# Mutating a minibinder against an archaeal HicB-like antitoxin

The surface covered by this 71-residue minibinder spans a helical face, neighboring β-strands and adjoining loops. It belongs to an archaeal HicB-like antitoxin, possibly shown as just one domain. All structures and outcomes here are computed, with no experiment behind them.

Target sequence: MKSLGLTAVIWKEGKHYVSLCPQIDVSSFGLTKAEAMENLKEAASLYLEAAKQLKLPLPAKASYKKLVLPLKLAQ

Starting binder: SEEVLAYLRKRAETIKDPEEARLAAAAFNAFAKFLSVEDAEEVVDEFRQNPFASPERLRLMEFKLERLRRQ

The two are predicted to dock like this:
């Protein structure tokens, strides 16, 4: 069986961690990073199981790059 | 969509043990973005009435619902 490699992004919002898989636009949450990651894996797996049957988008390719922005301070 | 709503409602309506409750909450998290806020609220209300709806799972579903409301 082939495995599907998907990307997870995790960040904190208040007391919750938010996790996101951009390729399928599925997000989840937890009180710890580990919980948010575990919940994301479960939601993503269910999405992939049912997406074709429900006629929903399948995974798209994603890449990420660091964005460096110049900042100008107003005086 | 109507198909996503039916899928999510079916999972919420047929929960008979803690594992199915866990999966119903995960399915809501995965698919609720395809629902109107009103339909998503209905799914959460059905889950809330289930005896296997743990506070932890309900908290996650309500957090997702609140994010949908802000869009």
């Amino acid at each position: 069986m082939k495995s599907l490699g998907l990307t997870a992004v995790i960040w904190k919002e208040g007391k919750h961690y938010v996790s996101l898989c951009p390729q399928i636009d599925v997000s989840s949450f937890g009180l710890t990073k580990a919980e948010a990651m575990e919940n994301l894996k479960e939601a993503a797996s269910l999405y992939l199981e049912a997406a074709k049957q429900l006629k929903l988008p399948l995974p798209a390719k994603a890449s990420y790059k660091k964005l460096v922005l110049p900042l100008k301070l107003a005086q | 969509s109507e198909e996503v709503l039916a899928y999510l409602r079916k999972r919420a309506e047929t929960i008979k043990d803690p594992e199915e409750a866990r999966l119903a909450a995960a399915a809501f998290n995965a698919f609720a973005k395809f629902l109107s806020v009103e339909d998503a609220e209905e799914v959460v209300d059905e889950f809330r009435q289930n005896p296997f709806a743990s506070p932890e799972r309900l908290r996650l579903m309500e957090f997702k619902l609140e994010r949908l409301r802000r869009q």

Each candidate is made from, and compared with, the working design, the best so far. Residues belong to the binder unless marked as the target's.

## A26->D/N29->Q/F34->M/R57->N

In helix 2, A26 rests against target E42, N29 grazes the target's S27–F29 strand, and F34 contacts target Y47, L56 and P57. In helix 4, R57 hydrogen-bonds to target N39. What does replacing all four do?

It brings a large predicted loss, with no reliable placement on the target. An aspartate beside target E42 may be repelled, though any of the mutations could contribute.

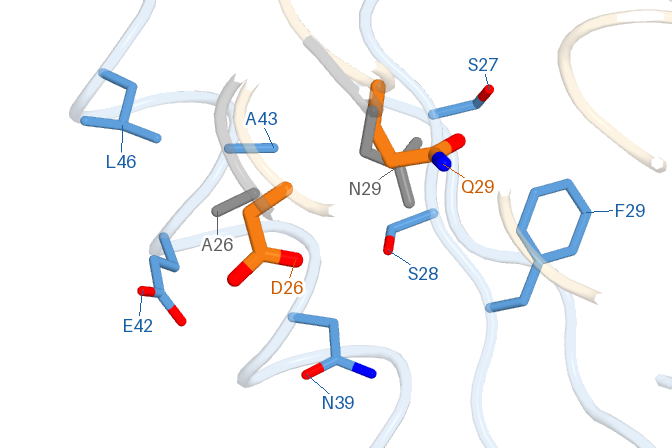
A26->D and N29->Q near target S28, F29 and E42, with old side chains gray, new ones orange and target residues blue. Throughout, dashed lines are the polar contacts of just the one model drawn; a bond that most other predictions lack is treated as absent in the text.

## Y7->I/A30->R/R57->A

Y7 in helix 1 lies against target A50 and L54, A30 in helix 2 meets target A43 and Y47, and R57 bonds to target N39. How does this candidate compare?

It ranks far worse, and its position is uncertain. Arginine may be too large for alanine's space, while isoleucine offers less surface than tyrosine.

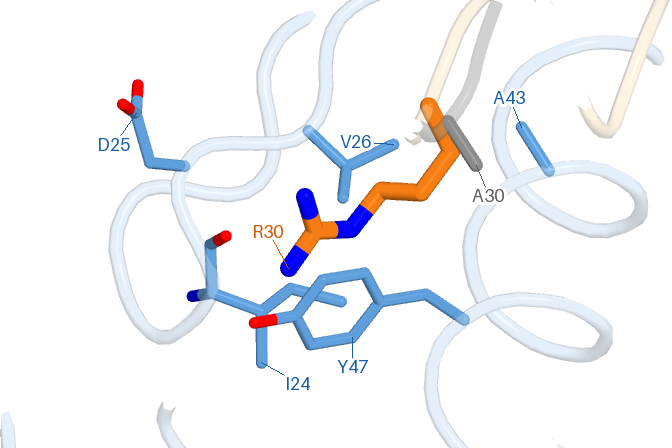
A30->R, overlaid on the earlier design's pose, near target D25, A43 and Y47.

## E3->Y/V4->Y/R59->K

In helix 1, E3 brushes target Q53, L54 and K55, and V4 contacts target L56. R59 in helix 4 skims target H16 and L31. What follows from two tyrosines and a lysine?

The combination is computed to be strongly unfavorable and yields no dependable complex. The rings might crowd helix 1 against the target.

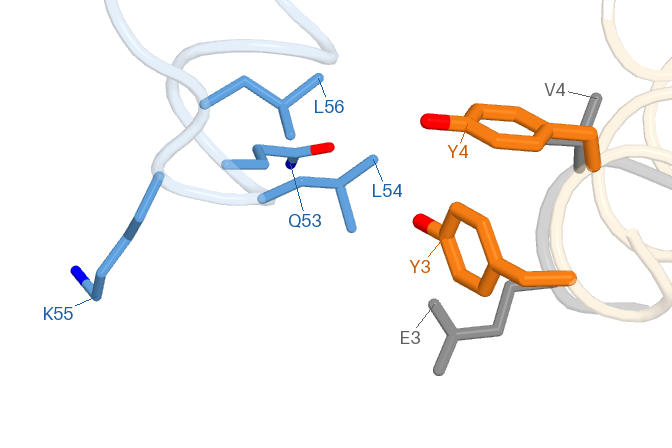
E3->Y and V4->Y beside target Q53, L54, K55 and L56.

## E3->D/L23->R/N29->D

All three touch the target lightly: E3 near target L54, L23 in helix 2 near target E42 and L46, and N29 along the target's S27–F29 strand. Do these mutations help or hurt?

They give a predicted gain, and the candidate becomes the working design. D29 sits against target S28 and hydrogen-bonds to it, while D3 and R23 remain peripheral. A26 gains contact with target A43, and E56 no longer lies close to the like-charged target E35. The carboxylate, a good hydrogen-bond acceptor, plausibly helps anchor helix 2.

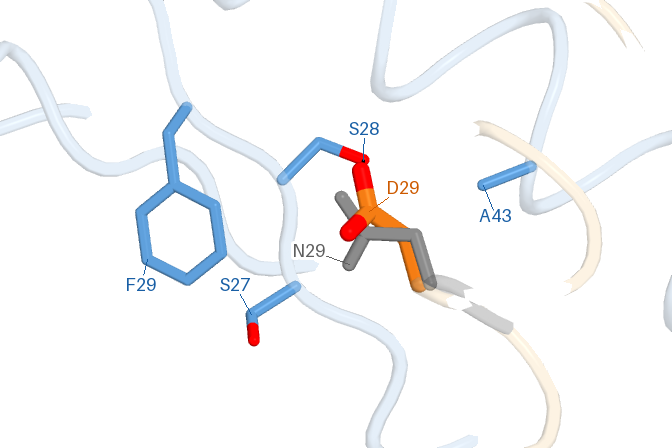
N29->D beside target S27, S28, F29 and A43.

## V4->L/Y7->M/A30->M

V4 and Y7 began against target L56 and target A50 and L54, respectively, and A30 faces target A43 and Y47. How do other hydrophobic side chains fare?

They are far inferior by the score, leaving the binding mode unresolved. Shape probably matters as much as hydrophobicity, and methionine may overfill position 30.

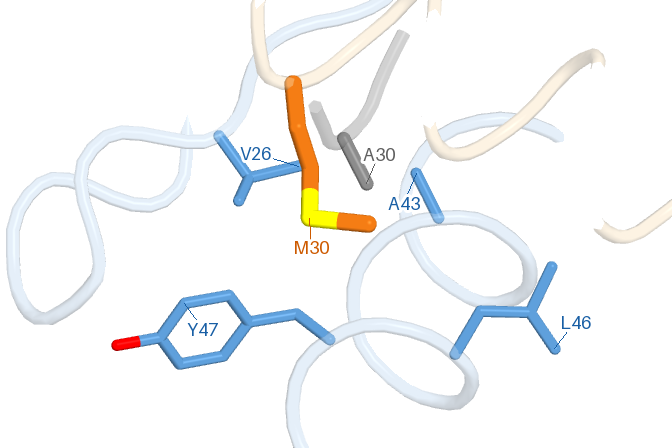
A30->M among target V26, A43, L46 and Y47.

## R11->K/R23->H/D29->P

R11 in helix 1 just reaches target L46, R23 skims target E42 and L46, and D29 bonds to target S28. What is the expected effect?

This set is predicted to weaken binding greatly. K11 has no consistent partner, H23 stays marginal, and P29 only grazes the strand. The A26 contact with target A43 goes, and E56 again approaches target E35. Proline cannot make aspartate's hydrogen bond and may also distort helix 2.

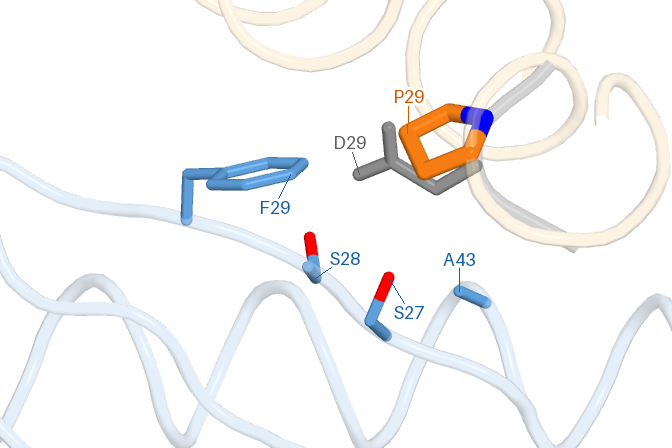
D29->P next to target S27, S28 and F29.

## R11->V/D29->H/F31->Q/K33->H

R11 brushes target L46, and D29 bonds to target S28. Also in helix 2, F31 nestles among target L46, Y47, A50, L54 and L56, while K33 hydrogen-bonds to the backbone of target I24 and D25 and pairs with the latter's charge. Where does this candidate rank?

It ranks far worse and cannot be placed with confidence. Likely costs include a polar glutamine in a hydrophobic patch and the loss of lysine's reach and charge.

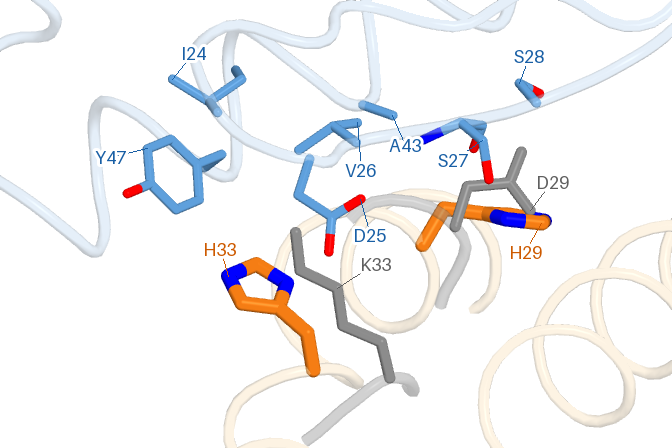
D29->H and K33->H near target I24, D25 and S28.

## L60->N/K64->Q

Both helix 4 residues lie against target F29, and K64 also hydrogen-bonds to target S27. What do two neutral amides change?

The pair is computed to be favorable and joins the working design. N60 keeps the F29 contact and adds hydrogen bonds to that target residue's backbone and to target E35. Q64 stays against target F29 without the S27 bond. R59 and F63 gain contact with target L31 and E13, respectively, while A26 loses target A43. Asparagine may suit the site by satisfying polar groups that leucine cannot.

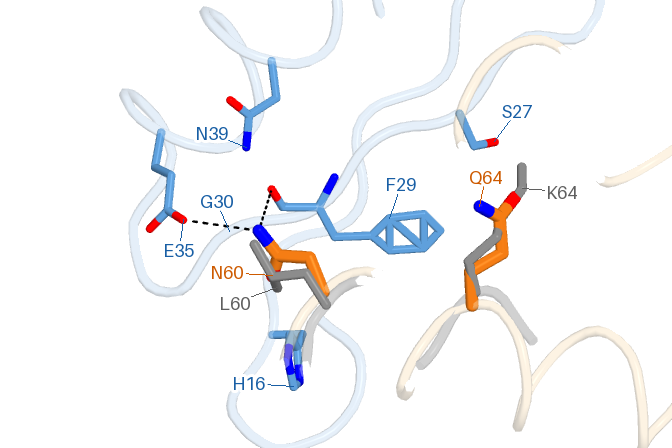
L60->N and K64->Q near target S27, F29 and E35.

## F34->Y/R59->M

F34 touches target Y47 and L56. R59 rests on target L31 and forms a salt bridge with target E35. What happens with a hydroxyl added and a charge removed?

The ranking is essentially unchanged, so the working design stays. Y34 keeps only target L56, and M59 contacts target H16 and L31. Target E35 loses its bonds to positions 59 and 60 and has E56 nearby again. Methionine's nonpolar contact may offset these costs.

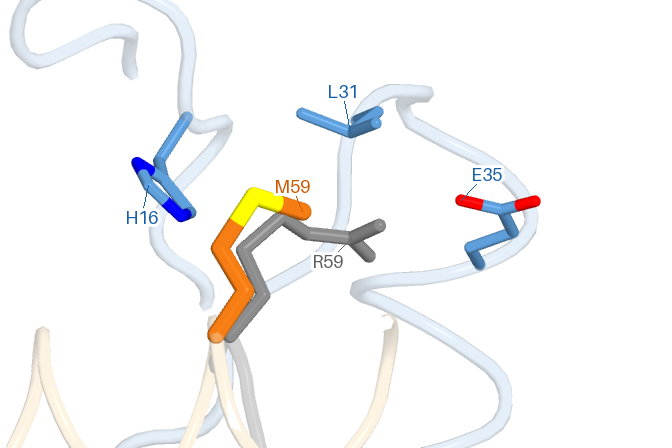
R59->M near target H16, L31 and E35.

## R11->L/D29->S

R11 is at the fringe near target L46, and D29 bonds to target S28. How do leucine and serine compare?

The result is a predicted loss. L11 finds no stable partner, and S29 merely brushes the strand, probably too short to bond as aspartate does. Helix 4 changes too: Q64 bonds to the backbone of target S27 but leaves target F29, N60 loses target E35, and F63 loses target E13.

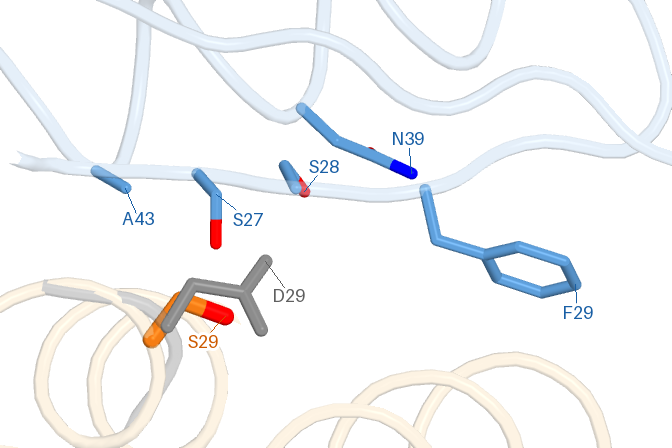
D29->S near target S27, S28 and A43.

## A26->V/F31->T/R57->I/N60->L

A26 adjoins target E42, and F31 covers the hydrophobic patch around target Y47. R57 bonds to target N39, and N60 to target F29 and E35. What comes of these replacements?

The candidate is much inferior by the score, with no trustworthy structure for the complex. Threonine likely leaves the patch underfilled, and leucine cannot supply the N60 side-chain bonds.

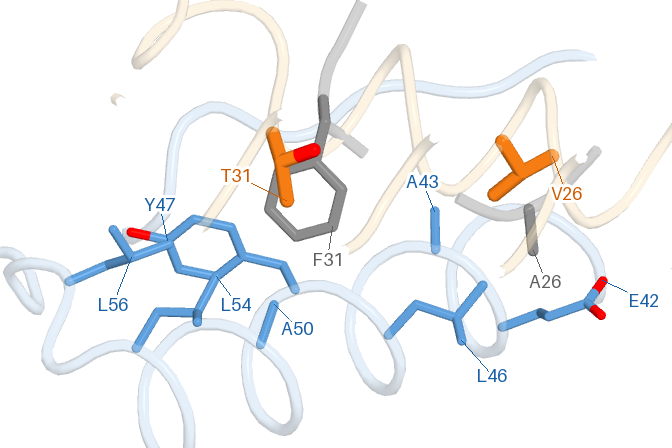
F31->T and A26->V facing target E42, L46, Y47 and L56.

## R11->Y/E20->D/R57->A/F63->L

R11 grazes target L46, E20 in helix 2 has no regular partner, and R57 bonds to target N39. F63 in helix 4 spreads over target E13, H16, V18 and F29. Which way does the prediction move?

This candidate ranks better and becomes the working design. Y11 stays peripheral, D20 and A57 make no lasting contact, and L63 keeps target H16 and F29. Y7 gains target Q53, F34 gains target P57, and Q64 bonds to the backbone of target S27. R22 loses close packing with target E42, and the salt bridges from R23 to target E49 and from K33 to target D25 disappear.

The contacts do not clearly explain the gain. R57->A is evidently tolerated here, which suggests that Y7->I or A30->R drove the earlier loss.

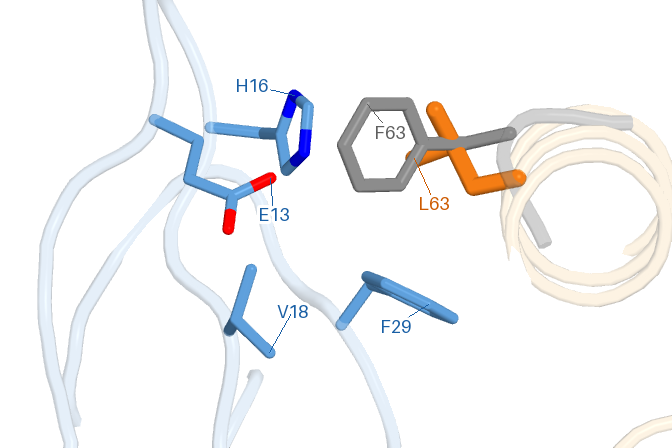
F63->L near target E13, H16, V18 and F29.

## R22->K/R23->Y

In helix 2, R22 forms a salt bridge with target E42, and R23 lightly touches target E42 and L46. What do lysine and tyrosine do here?

They are predicted to weaken binding. K22 pairs with target E38 instead, Y23 settles against target L46, and Y7 loses target Q53. The original salt bridge may be worth more than the new contacts.

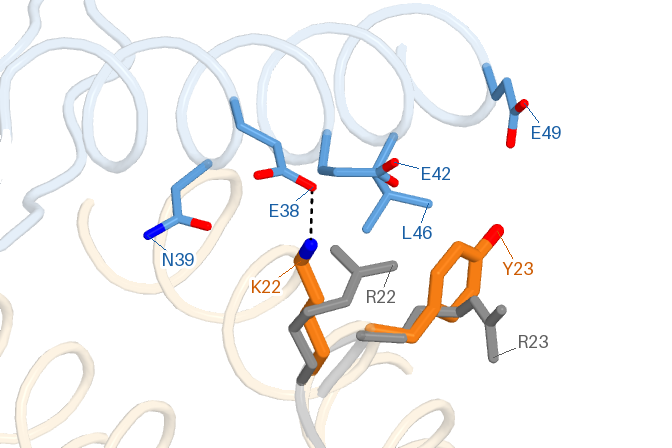
R23->Y and R22->K near target E38, E42 and L46.

## D3->E/R59->E/N60->L/L63->F

D3 skims target L54, and R59 engages target L31 and E35. N60 bonds to the backbone of target F29, and L63 touches target H16 and F29. What follows from three reversions and a charge reversal?

Together they are computed to be unfavorable, despite several new contacts. E3 stays marginal, E59 bonds to target K15 and H16, L60 touches target F29 and G30, and F63 adds target V18. K33 regains its salt bridge. The lost links may matter more: position 59 to target E35, position 60 to the strand backbone, and Q64 to target S27.

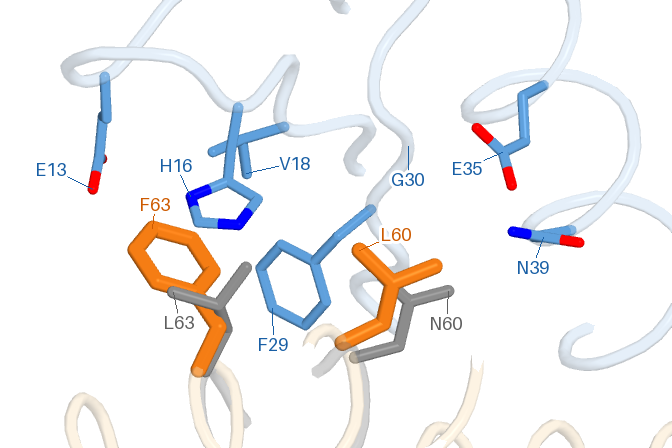
N60->L and L63->F near target H16, V18, F29 and G30.

## R23->K/F34->Y

R23 brushes target E42 and L46, while F34 lies against target Y47, L56 and P57. How does this conservative pair fare?

It ranks about level, and the working design is kept. K23 remains peripheral, Y34 preserves the ring's contacts and hydrogen-bonds to target Y47, and Y7 loses target Q53. In both candidates carrying it, the hydroxyl seems tolerated without clear benefit.

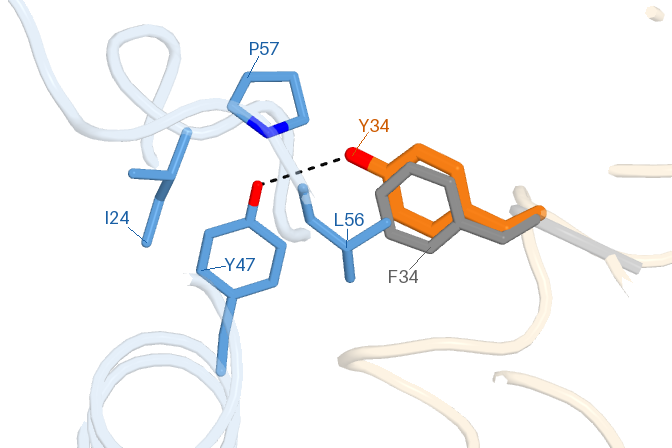
F34->Y beside target Y47, L56 and P57.

## V4->T/A30->E/F34->W

V4 now only grazes target L54 and L56. A30 sits against target A43 and Y47, and F34 against target Y47, L56 and P57. What is predicted for these mutations?

A large loss, with no convincing bound arrangement. Glutamate would put bulk and charge into a tight nonpolar spot, and tryptophan may add crowding.

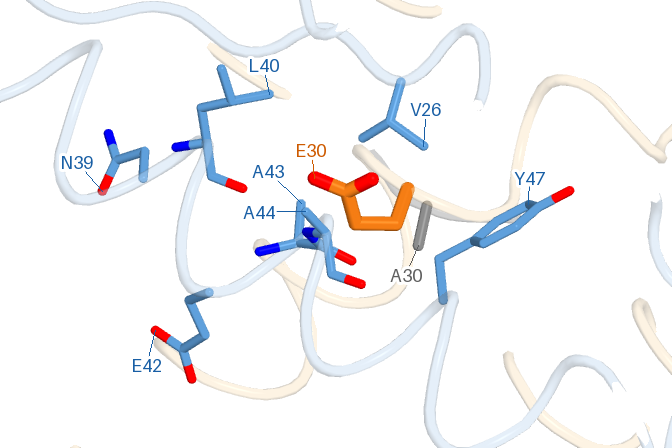
A30->E, overlaid on the earlier design's pose, near target V26, A43 and Y47.

## What the predictions favor

The best design combines E3->D/L23->R/N29->D, L60->N/K64->Q and R11->Y/E20->D/R57->A/F63->L. It ranks far better than the start, and its interface is modelled with confidence.

Final binder: SEDVLAYLRKYAETIKDPEDARRAAAAFDAFAKFLSVEDAEEVVDEFRQNPFASPEALRNMELQLERLRRQ

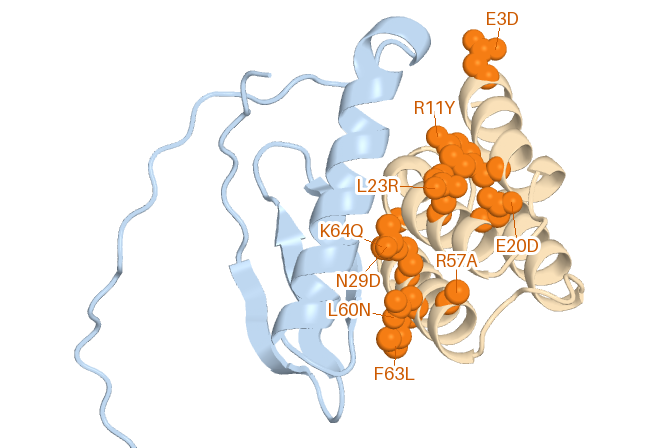
The final complex, with the target pale blue, the binder pale orange and side chains that differ from the start as orange spheres.

Because mutations always came in groups, single-position preferences are inferences. On the target's hydrophobic face, from A43 to P57, the predictions favor aromatic binder residues at 7, 31 and 34, with phenylalanine or tyrosine at 34, and small alanines at 26 and 30.

Along the target's strands they favor well-placed polar groups: D29 for target S28, K33 for the backbone of target I24 and D25, N60 for the backbone of target F29, and Q64 for target S27. Leucine suffices at 63, against target H16 and F29. R22, R59 and R67 meet target E42, E35 and E13, although methionine appears acceptable at 59 and R57 is dispensable.

The predictions argue against enlarging A26 or A30, making F31 smaller and polar, replacing V4 or Y7, and giving up the hydrogen bonds of D29 or N60.